A binder for this site had to cover patches of exposed hydrocarbon while accommodating the polar groups among them: a histidine, glutamates and open stretches of backbone. Burying greasy surface generally pays, but a polar group stripped of water needs a new partner. The target was a HypC/HybG/HupF family hydrogenase formation chaperone from Gammaproteobacteria, and the binder was a nanobody. Nothing was assayed; all structures and effects on binding were a model's predictions.

Target sequence: MCLAIPMEIQKVDGMVATCVAKGISRQVNLVLLEEGAFSTGDYVMVHVGYALQVISVEEAQATWELLDEMVNHDA

Starting nanobody: QVQLVESGGGLVQTGDSLRLSCAASGRTFGLTLMGWFRQAPGKERELVAAIPLGEGRIYYADFAKGRFTISRDNAKNMLYLRMSSLKPEDTAVYYCAAYRFVRLGGIPLVLDYWGQGTQVTVSS

This is the structural model for those sequences.
């Protein structure tokens, strides 16, 4: 039921990261990702405060374009 | 469509063991990850344990390590959580969750499925 959204990793501290999307920062738990599979600057799909998969910048942009269209057409 | 139904919750005493079950039905082929979350009154839902349905590592939250075991029976489409050395702070509604990761036209999507939850109450 919860929408997963793409966020950019700004800073990593162990298995927790500060991630940003649309100018909003959040603490995101990275424990479901493999160690070494992420770094600052990577994009992740975030669900219920957990990162579920690492995605490309192209995938993140495409996802945000879709989400932005859904908001604009939600009338 | 995937339906998840939890069972096995109940009232137990500190130190007891309990096994939760989650029956998955419907279009279960292609699920990529399953897990257990819990939510105590007034608290946020938190991950307890997760198991990949393909390659990957089993994850346990710090509070679950050494006490809880997640397992899966593919033939029966069942997910289990065996909880031992239960404490009052383990009191919560426990939810089974399943995930399907898909890509449609290069857009990554996470489809999530949840059970109704099963109550676990651990008395002193």
């Amino acid at each position: 039921m919860c929408l997963a959204i793409p966020m950019e990793i700004q800073k990593v501290d162990g298995m927790v990261a500060t991630c940003v999307a649309k100018g909003i920062s959040r603490q995101v738990n990275l424990v479901l990702l493999e160690e070494g599979a992420f770094s600052t600057g990577d994009y992740v799909m975030v669900h219920v405060g957990y990162a579920l998969q690492v995605i490309s910048v192209e995938e993140a942009q495409a996802t945000w374009e879709l989400l932005d269209e859904m908001v604009n057409h939600d009338a | 469509q995937v339906q998840l139904v939890e069972s096995g919750g109940g009232l137990v005493q500190t130190g007891d063991s309990l096994r939760l079950s989650c029956a998955a039905s419907g279009r279960t082929f292609g699920l990529t990850l399953m897990g257990w979350f819990r939510q105590a009154p007034g608290k946020e839902r938190e991950l307890v344990a997760a198991i990949p349905l393909g390659e990957g590592r089993i994850y346990y939250a710090d509070f679950a390590k050494g006490r809880f075991t997640i397992s899966r029976d593919n033939a029966k489409n069942m997910l289990y959580l065996r909880m031992s050395s239960l404490k009052p702070e383990d009191t919560a509604v426990y939810y089974c969750a399943a995930y399907r990761f898909v890509r449609l036209g290069g857009i990554p999507l996470v489809l999530d499925y949840w059970g109704q939850g099963t109550q676990v109450t651990v008395s002193s």

Numbering ran sequentially along each chain, without an antibody scheme, and every change was in the binder. At the start, its framework residues Phe37 and Leu47 met target Tyr50, its CDR2 loop lay against target Val31 and Leu32, and its long CDR3 loop reached from the target's N-terminus across strands to a helix.

## Mutant 1

Pro108Asn, in CDR3, ranked worse than the start. Proline had rested against target Met45, Ile55 and Glu59, whereas the asparagine mutant could not be placed reliably on the target. An amide may have been a poor match for this partly greasy spot.

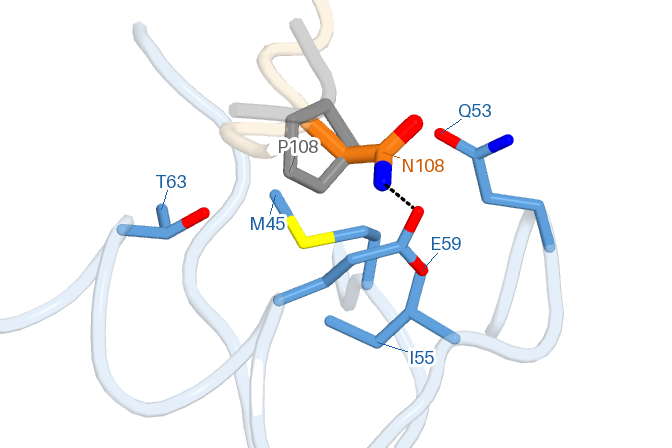
Pro108Asn, with the old side chain in gray, the new in orange, and target residues including Met45, Ile55 and Glu59 in blue. Here and below, any dashes link polar atoms that lie close in one sampled model; the description keeps to bonds found in a majority of the models.

## Mutant 2

Tyr99Phe together with Pro108Asn scored far below the start. Again, no dependable binding arrangement emerged. Binder Tyr99 had touched target Leu52 and hydrogen-bonded to target His47. Since the pair fared worse than Pro108Asn alone, losing the tyrosine hydroxyl probably added a cost.

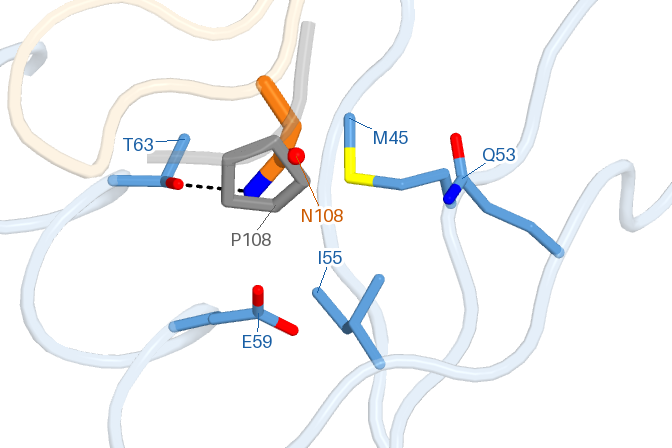
Pro108Asn, one of the two changes, near target Met45, Ile55 and Glu59.

## Mutant 3

Tyr59Ile, in CDR2, was predicted to be beneficial, and this mutant became the working design, the basis for further changes and comparisons. Both side chains lay against target Val31 and Leu32. Isoleucine is a natural partner for such aliphatic residues, but the unchanged contacts did not explain the gain.

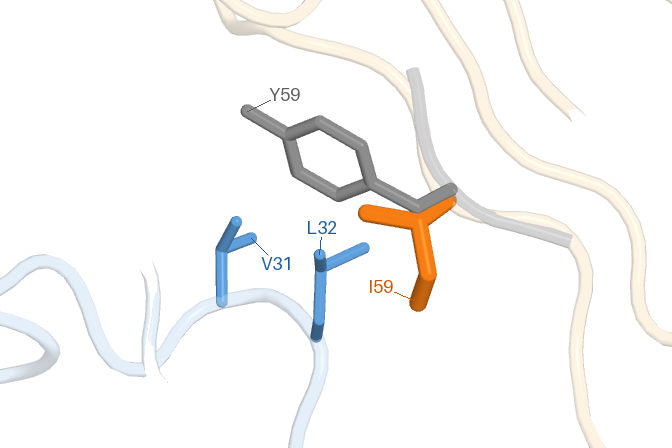
Tyr59Ile beside target Val31 and Leu32.

## Mutant 4

Gly56Ser with Arg57Ser was computed to be unfavorable. Binder position 56 only grazed target Glu34, before and after. The arginine had hydrogen-bonded to the backbone of target Val31 and Leu33, while its short replacement held no lasting contact. That pointed toward position 57, although the changes were not separated.

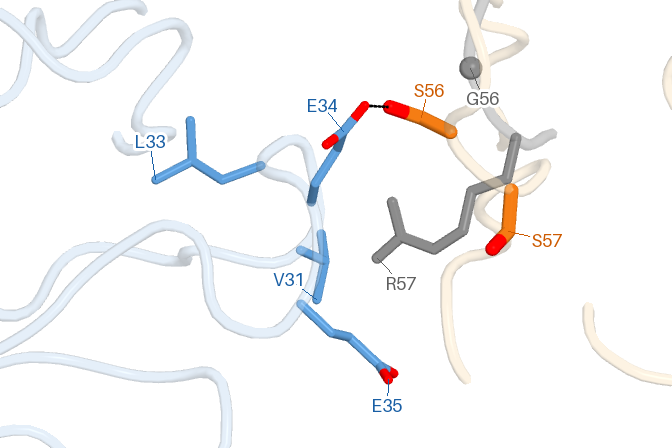
Gly56Ser and Arg57Ser near target Val31, Leu33 and Glu34.

## Mutant 5

Ile59Leu with Val110Ile scored below the working design. The leucine kept target Leu32 but lost target Val31, while the isoleucine still met target Ala4 and Leu52. Elsewhere, binder Leu111 reached target Met1, and binder Arg57 lost its bond to target Leu33. Either altered shape could have been responsible.

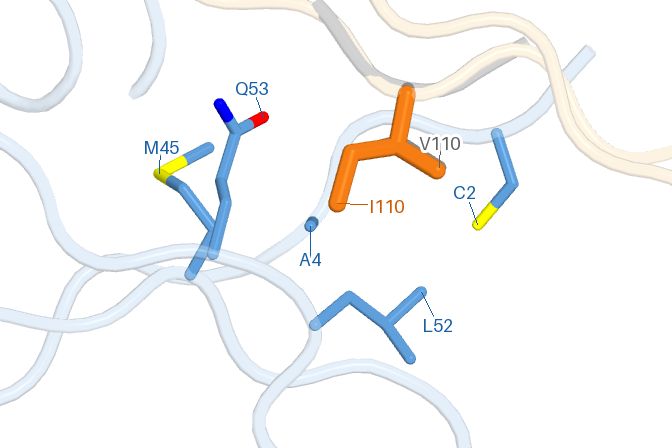
Val110Ile among target Ala4, Met45 and Leu52.

## Mutant 6

Ile107Met was predicted to be deleterious. This CDR3 isoleucine had sat on the target's helix, against Ala62, Thr63 and Leu66, and methionine retained only the last two. A branched, less flexible side chain seemed to cover that surface better.

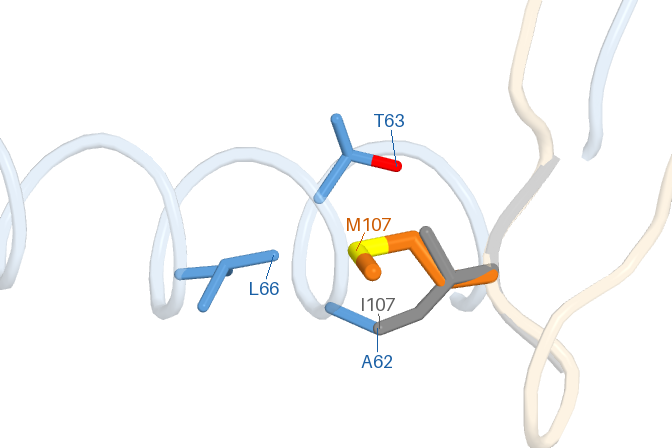
Ile107Met beside target Ala62, Thr63 and Leu66.

## Mutant 7

Ala50Val, in CDR2, ranked worse. Valine turned a glancing touch on target Leu32 into full contact, but binder Tyr99 lost its hydrogen bond to target His47. The added bulk may have shifted how the nanobody sat.

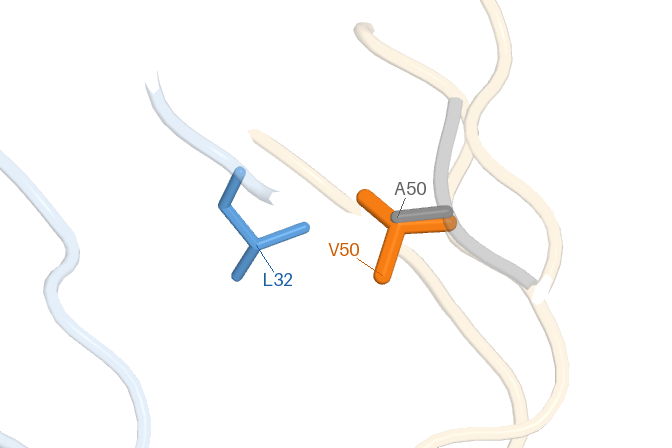
Ala50Val next to target Leu32.

## Mutant 8

Pro108Ala scored above the working design and was carried forward alongside Tyr59Ile. Alanine kept target Met45, gave up target Ile55 and Glu59, and formed a backbone hydrogen bond to target Thr63. Binder Arg103 also gained a bond to the backbone of target Val54, and binder Val110 reached target Met45.

Replacing proline frees a backbone NH and loosens the loop. Asparagine would have done that too, so alanine's small, nonpolar side chain probably mattered as well.

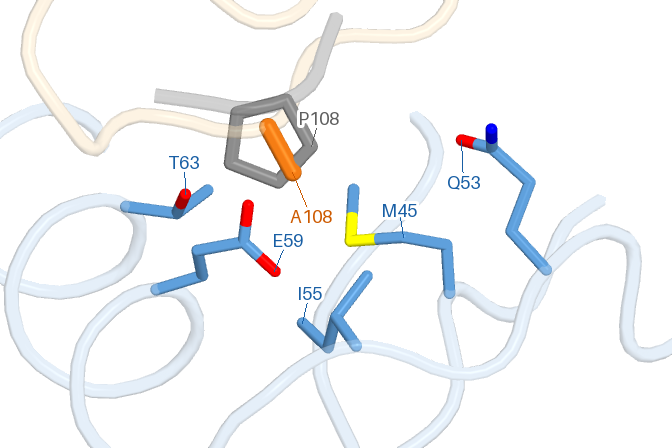
Pro108Ala among target Met45, Ile55, Glu59 and Thr63.

## Mutant 9

Arg57Tyr was computed to be unfavorable. The hydrogen bond to the backbone of target Leu33 disappeared, and the uncharged ring found no stable partner. New contacts from binder Ala108 to target Ile55 and from binder Asp112 to target Cys2 apparently did not compensate.

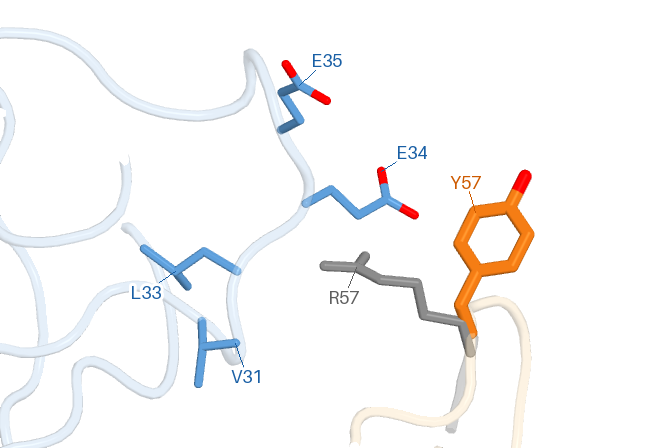
Arg57Tyr near target Leu33, Glu34 and Glu35.

## Mutant 10

Ala50Val, now in the design carrying Ala108, scored below that design. Valine again pressed on target Leu32, while binder Leu109 and Trp114 picked up target Leu66 and Val48, respectively. These added contacts left the decline unexplained.

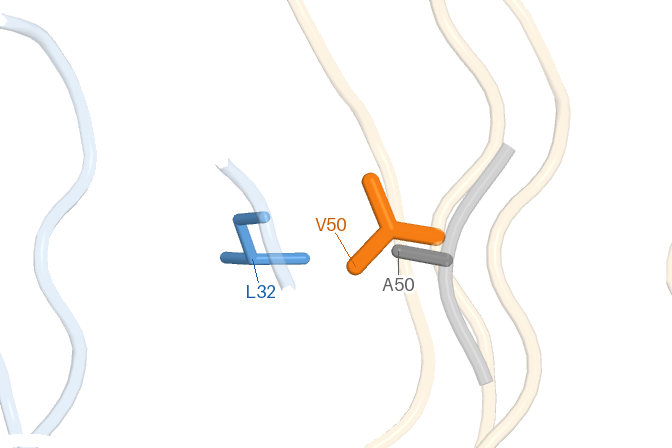
Ala50Val beside target Leu32.

## Mutant 11

Arg103Gly with Ala108Pro ranked far worse. Glycine lost the arginine's salt bridge to target Glu59 and its bond to the backbone of target Val54. Proline recovered its original contacts but gave up the bond to target Thr63, and binder Val110 left target Met45. Restoring proline only undid a plain gain, so the size of this drop suggested that the arginine mattered too.

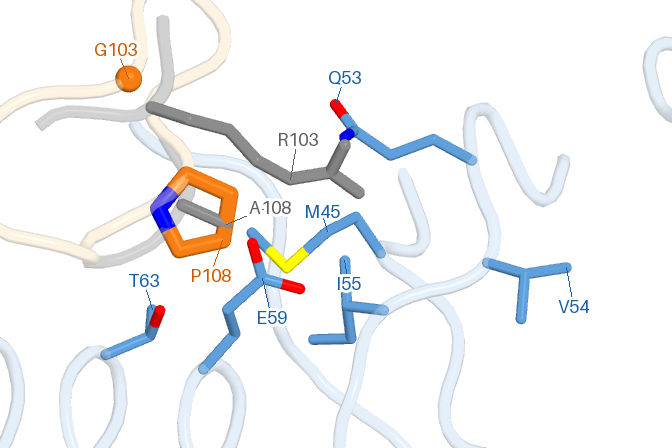
Arg103Gly and Ala108Pro near target Met45, Val54, Glu59 and Thr63.

## Mutant 12

Val110Gln with Asp112Glu was predicted to be deleterious. Glutamine kept valine's neighbors and paired its backbone with that of target Ala4. Glutamate left target Met1 but hydrogen-bonded to target His47 and, backbone to backbone, to target Cys2. Contacts grew elsewhere too, so they offered no clear explanation. Perhaps removing water from two long polar side chains cost more than the bonds returned.

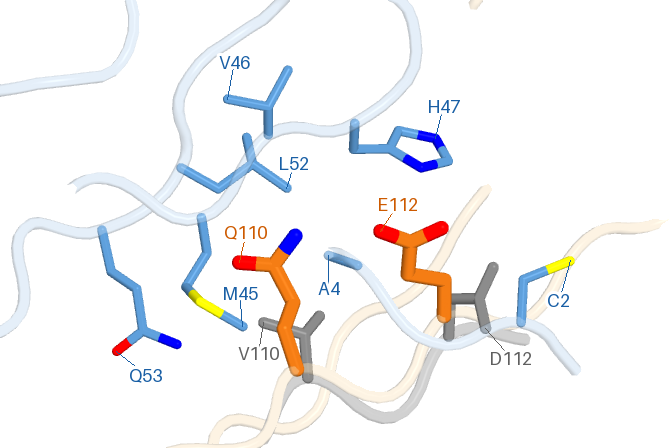
Val110Gln and Asp112Glu among target Cys2, Ala4, Met45 and His47.

## Mutant 13

Ala108Asn scored far below the working design. Where alanine had touched target Met45 and bonded to target Thr63, there was now no trustworthy model of the complex. Every mutant with asparagine here had behaved this way, suggesting a poor fit for its polar side chain.

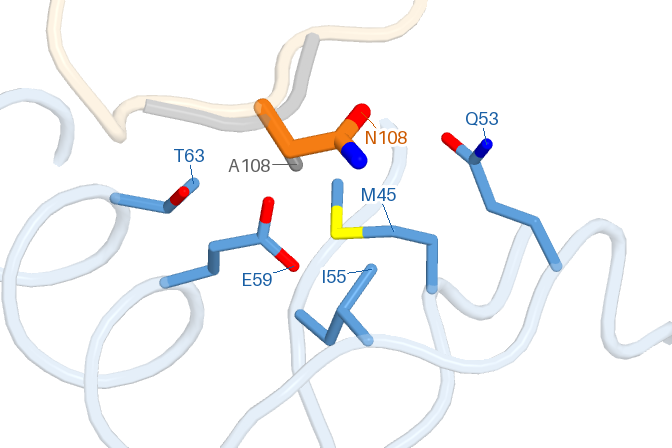
Ala108Asn near target Met45, Ile55 and Thr63.

## Mutant 14

Arg57Lys was predicted to be neutral and was not adopted. Lysine lost the bond to the backbone of target Leu33 and made no persistent contact. That bond therefore looked dispensable. The shared positive charge, near target Glu34 and Glu35, may have counted for more.

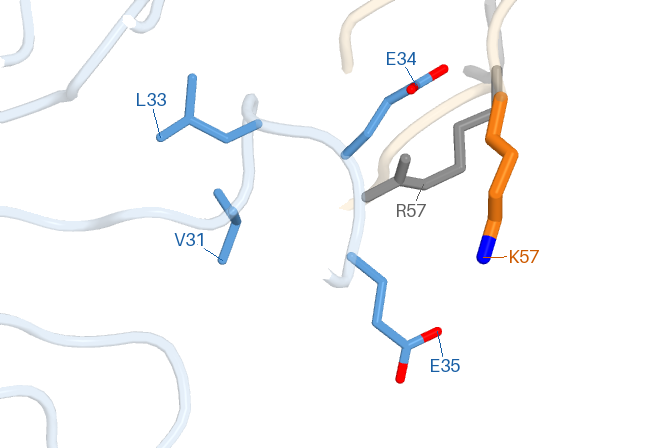
Arg57Lys near target Leu33, Glu34 and Glu35.

## Mutant 15

Val110Met was computed to be strongly unfavorable. Methionine retained target Ala4 and Leu52 but lost target Met45. Binder Tyr99 lost its bond to target His47, and binder Phe101 and Asp112 parted from target Leu52 and Met1, respectively. Despite new contacts with target Ile55 and Glu59, the longer side chain seemed to have unsettled much of CDR3.

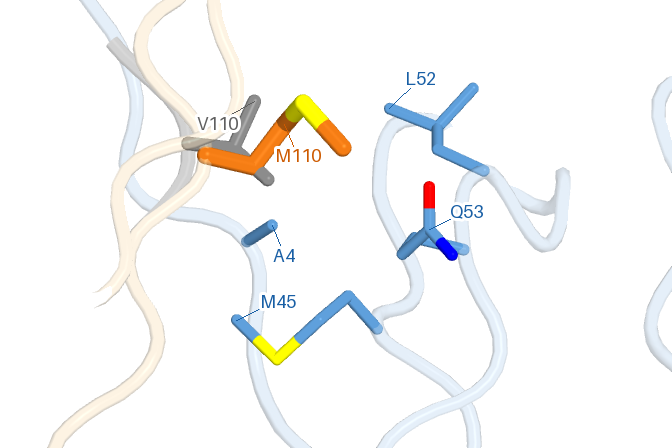
Val110Met among target Ala4, Met45 and Leu52.

## Mutant 16

Tyr99Trp ranked worse. Tryptophan still hydrogen-bonded to target His47 but no longer touched target Leu52, although binder Phe37 and Trp114 gained target Val48. The position appeared to need a particular ring shape as well as a hydrogen-bonding group.

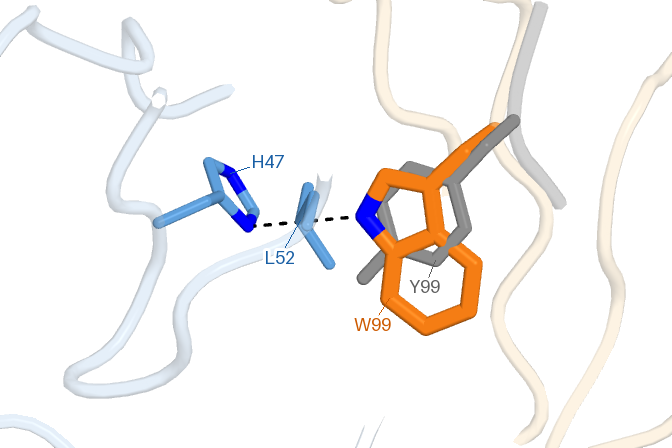
Tyr99Trp beside target His47 and Leu52.

## Mutant 17

Ile59Gln scored about level with the working design, which kept isoleucine. Glutamine lay against the same target residues, Val31 and Leu32, so this patch apparently did not demand pure hydrocarbon. Meanwhile, binder Asp112 gained contact with target Cys2, and binder Arg57 lost its bond to target Leu33.

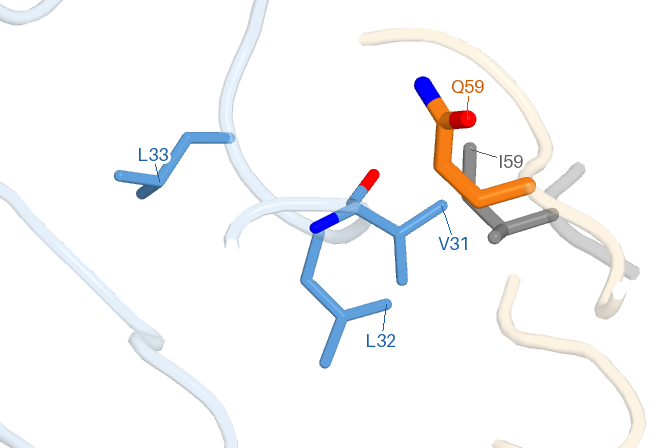
Ile59Gln beside target Val31, Leu32 and Leu33.

## Mutant 18

Arg57Leu was predicted to be deleterious. Like lysine, leucine lost the bond to target Leu33 and found no firm contact. Unlike lysine, it also removed the charge, strengthening the case for an electrostatic role.

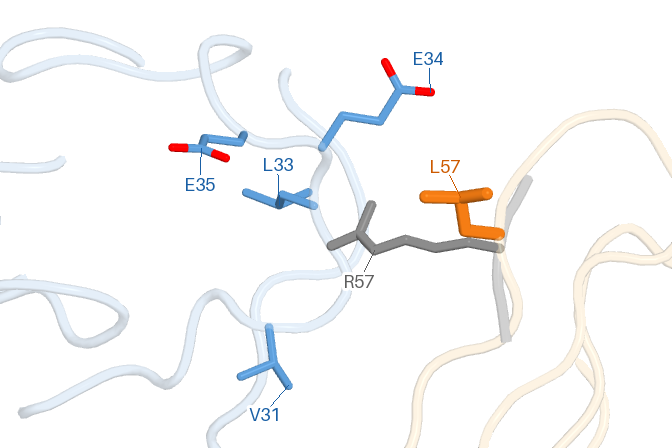
Arg57Leu near target Leu33, Glu34 and Glu35.

## Mutant 19

Ile59Tyr with Asp112Ala ranked far better, and both changes were kept. The restored tyrosine still met target Val31 and Leu32. Alanine left target Met1, nestled against target Cys2 and His47, and bonded backbone to backbone with that cysteine. Binder Ala108 gained target Ile55 and Glu59, and binder Leu109 gained target Leu66, while binder Val110 lost target Leu52.

Since tyrosine had earlier ranked below isoleucine, Asp112Ala was the likelier source, perhaps by sparing a carboxylate from burial. It was never tried alone, however, so the gain belonged to the pair.

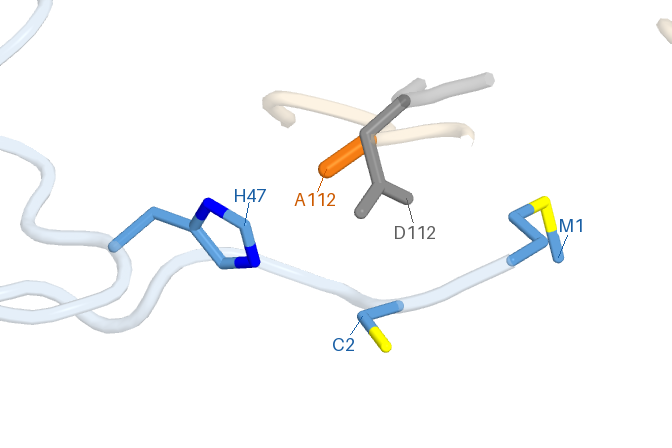
Asp112Ala beside target Met1, Cys2 and His47.

## The resulting design

That last mutant was the best overall and ranked far better than the start, with a confidently predicted interface. With Tyr59 restored, it differed from the starting nanobody only by Pro108Ala and Asp112Ala.

Final sequence: QVQLVESGGGLVQTGDSLRLSCAASGRTFGLTLMGWFRQAPGKERELVAAIPLGEGRIYYADFAKGRFTISRDNAKNMLYLRMSSLKPEDTAVYYCAAYRFVRLGGIALVLAYWGQGTQVTVSS

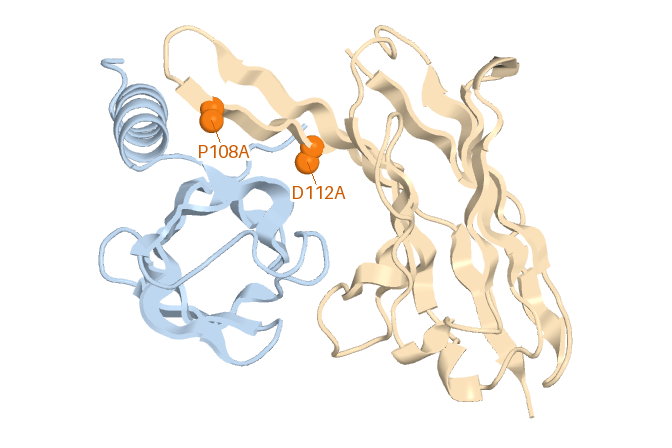
The final complex, with the target in pale blue, the binder in pale orange, and the side chains of binder Ala108 and Ala112 as orange spheres.

## What the target wanted

The predictions favored a CDR3 with compact nonpolar side chains and a backbone free to form hydrogen bonds. Binder Ala108, Val110 and Ala112 bonded in this way to target Thr63, Ala4 and Cys2, respectively. Around them, the preferred binder had branched Ile107 on the target's helix, Tyr99 bonded to target His47, and positively charged Arg103 paired with target Glu59. Binder Phe37, Leu47 and Phe101 supplied further hydrophobic contact but were never varied.

In CDR2, the predictions favored arginine or lysine at 57 and alanine over valine at 50, while 59 accommodated tyrosine, isoleucine or glutamine. They argued against asparagine at 108, methionine at 107 or 110, tryptophan at 99 and uncharged residues at 57. Extra contacts alone were a poor guide, since several mutants with larger side chains gained them and still ranked worse.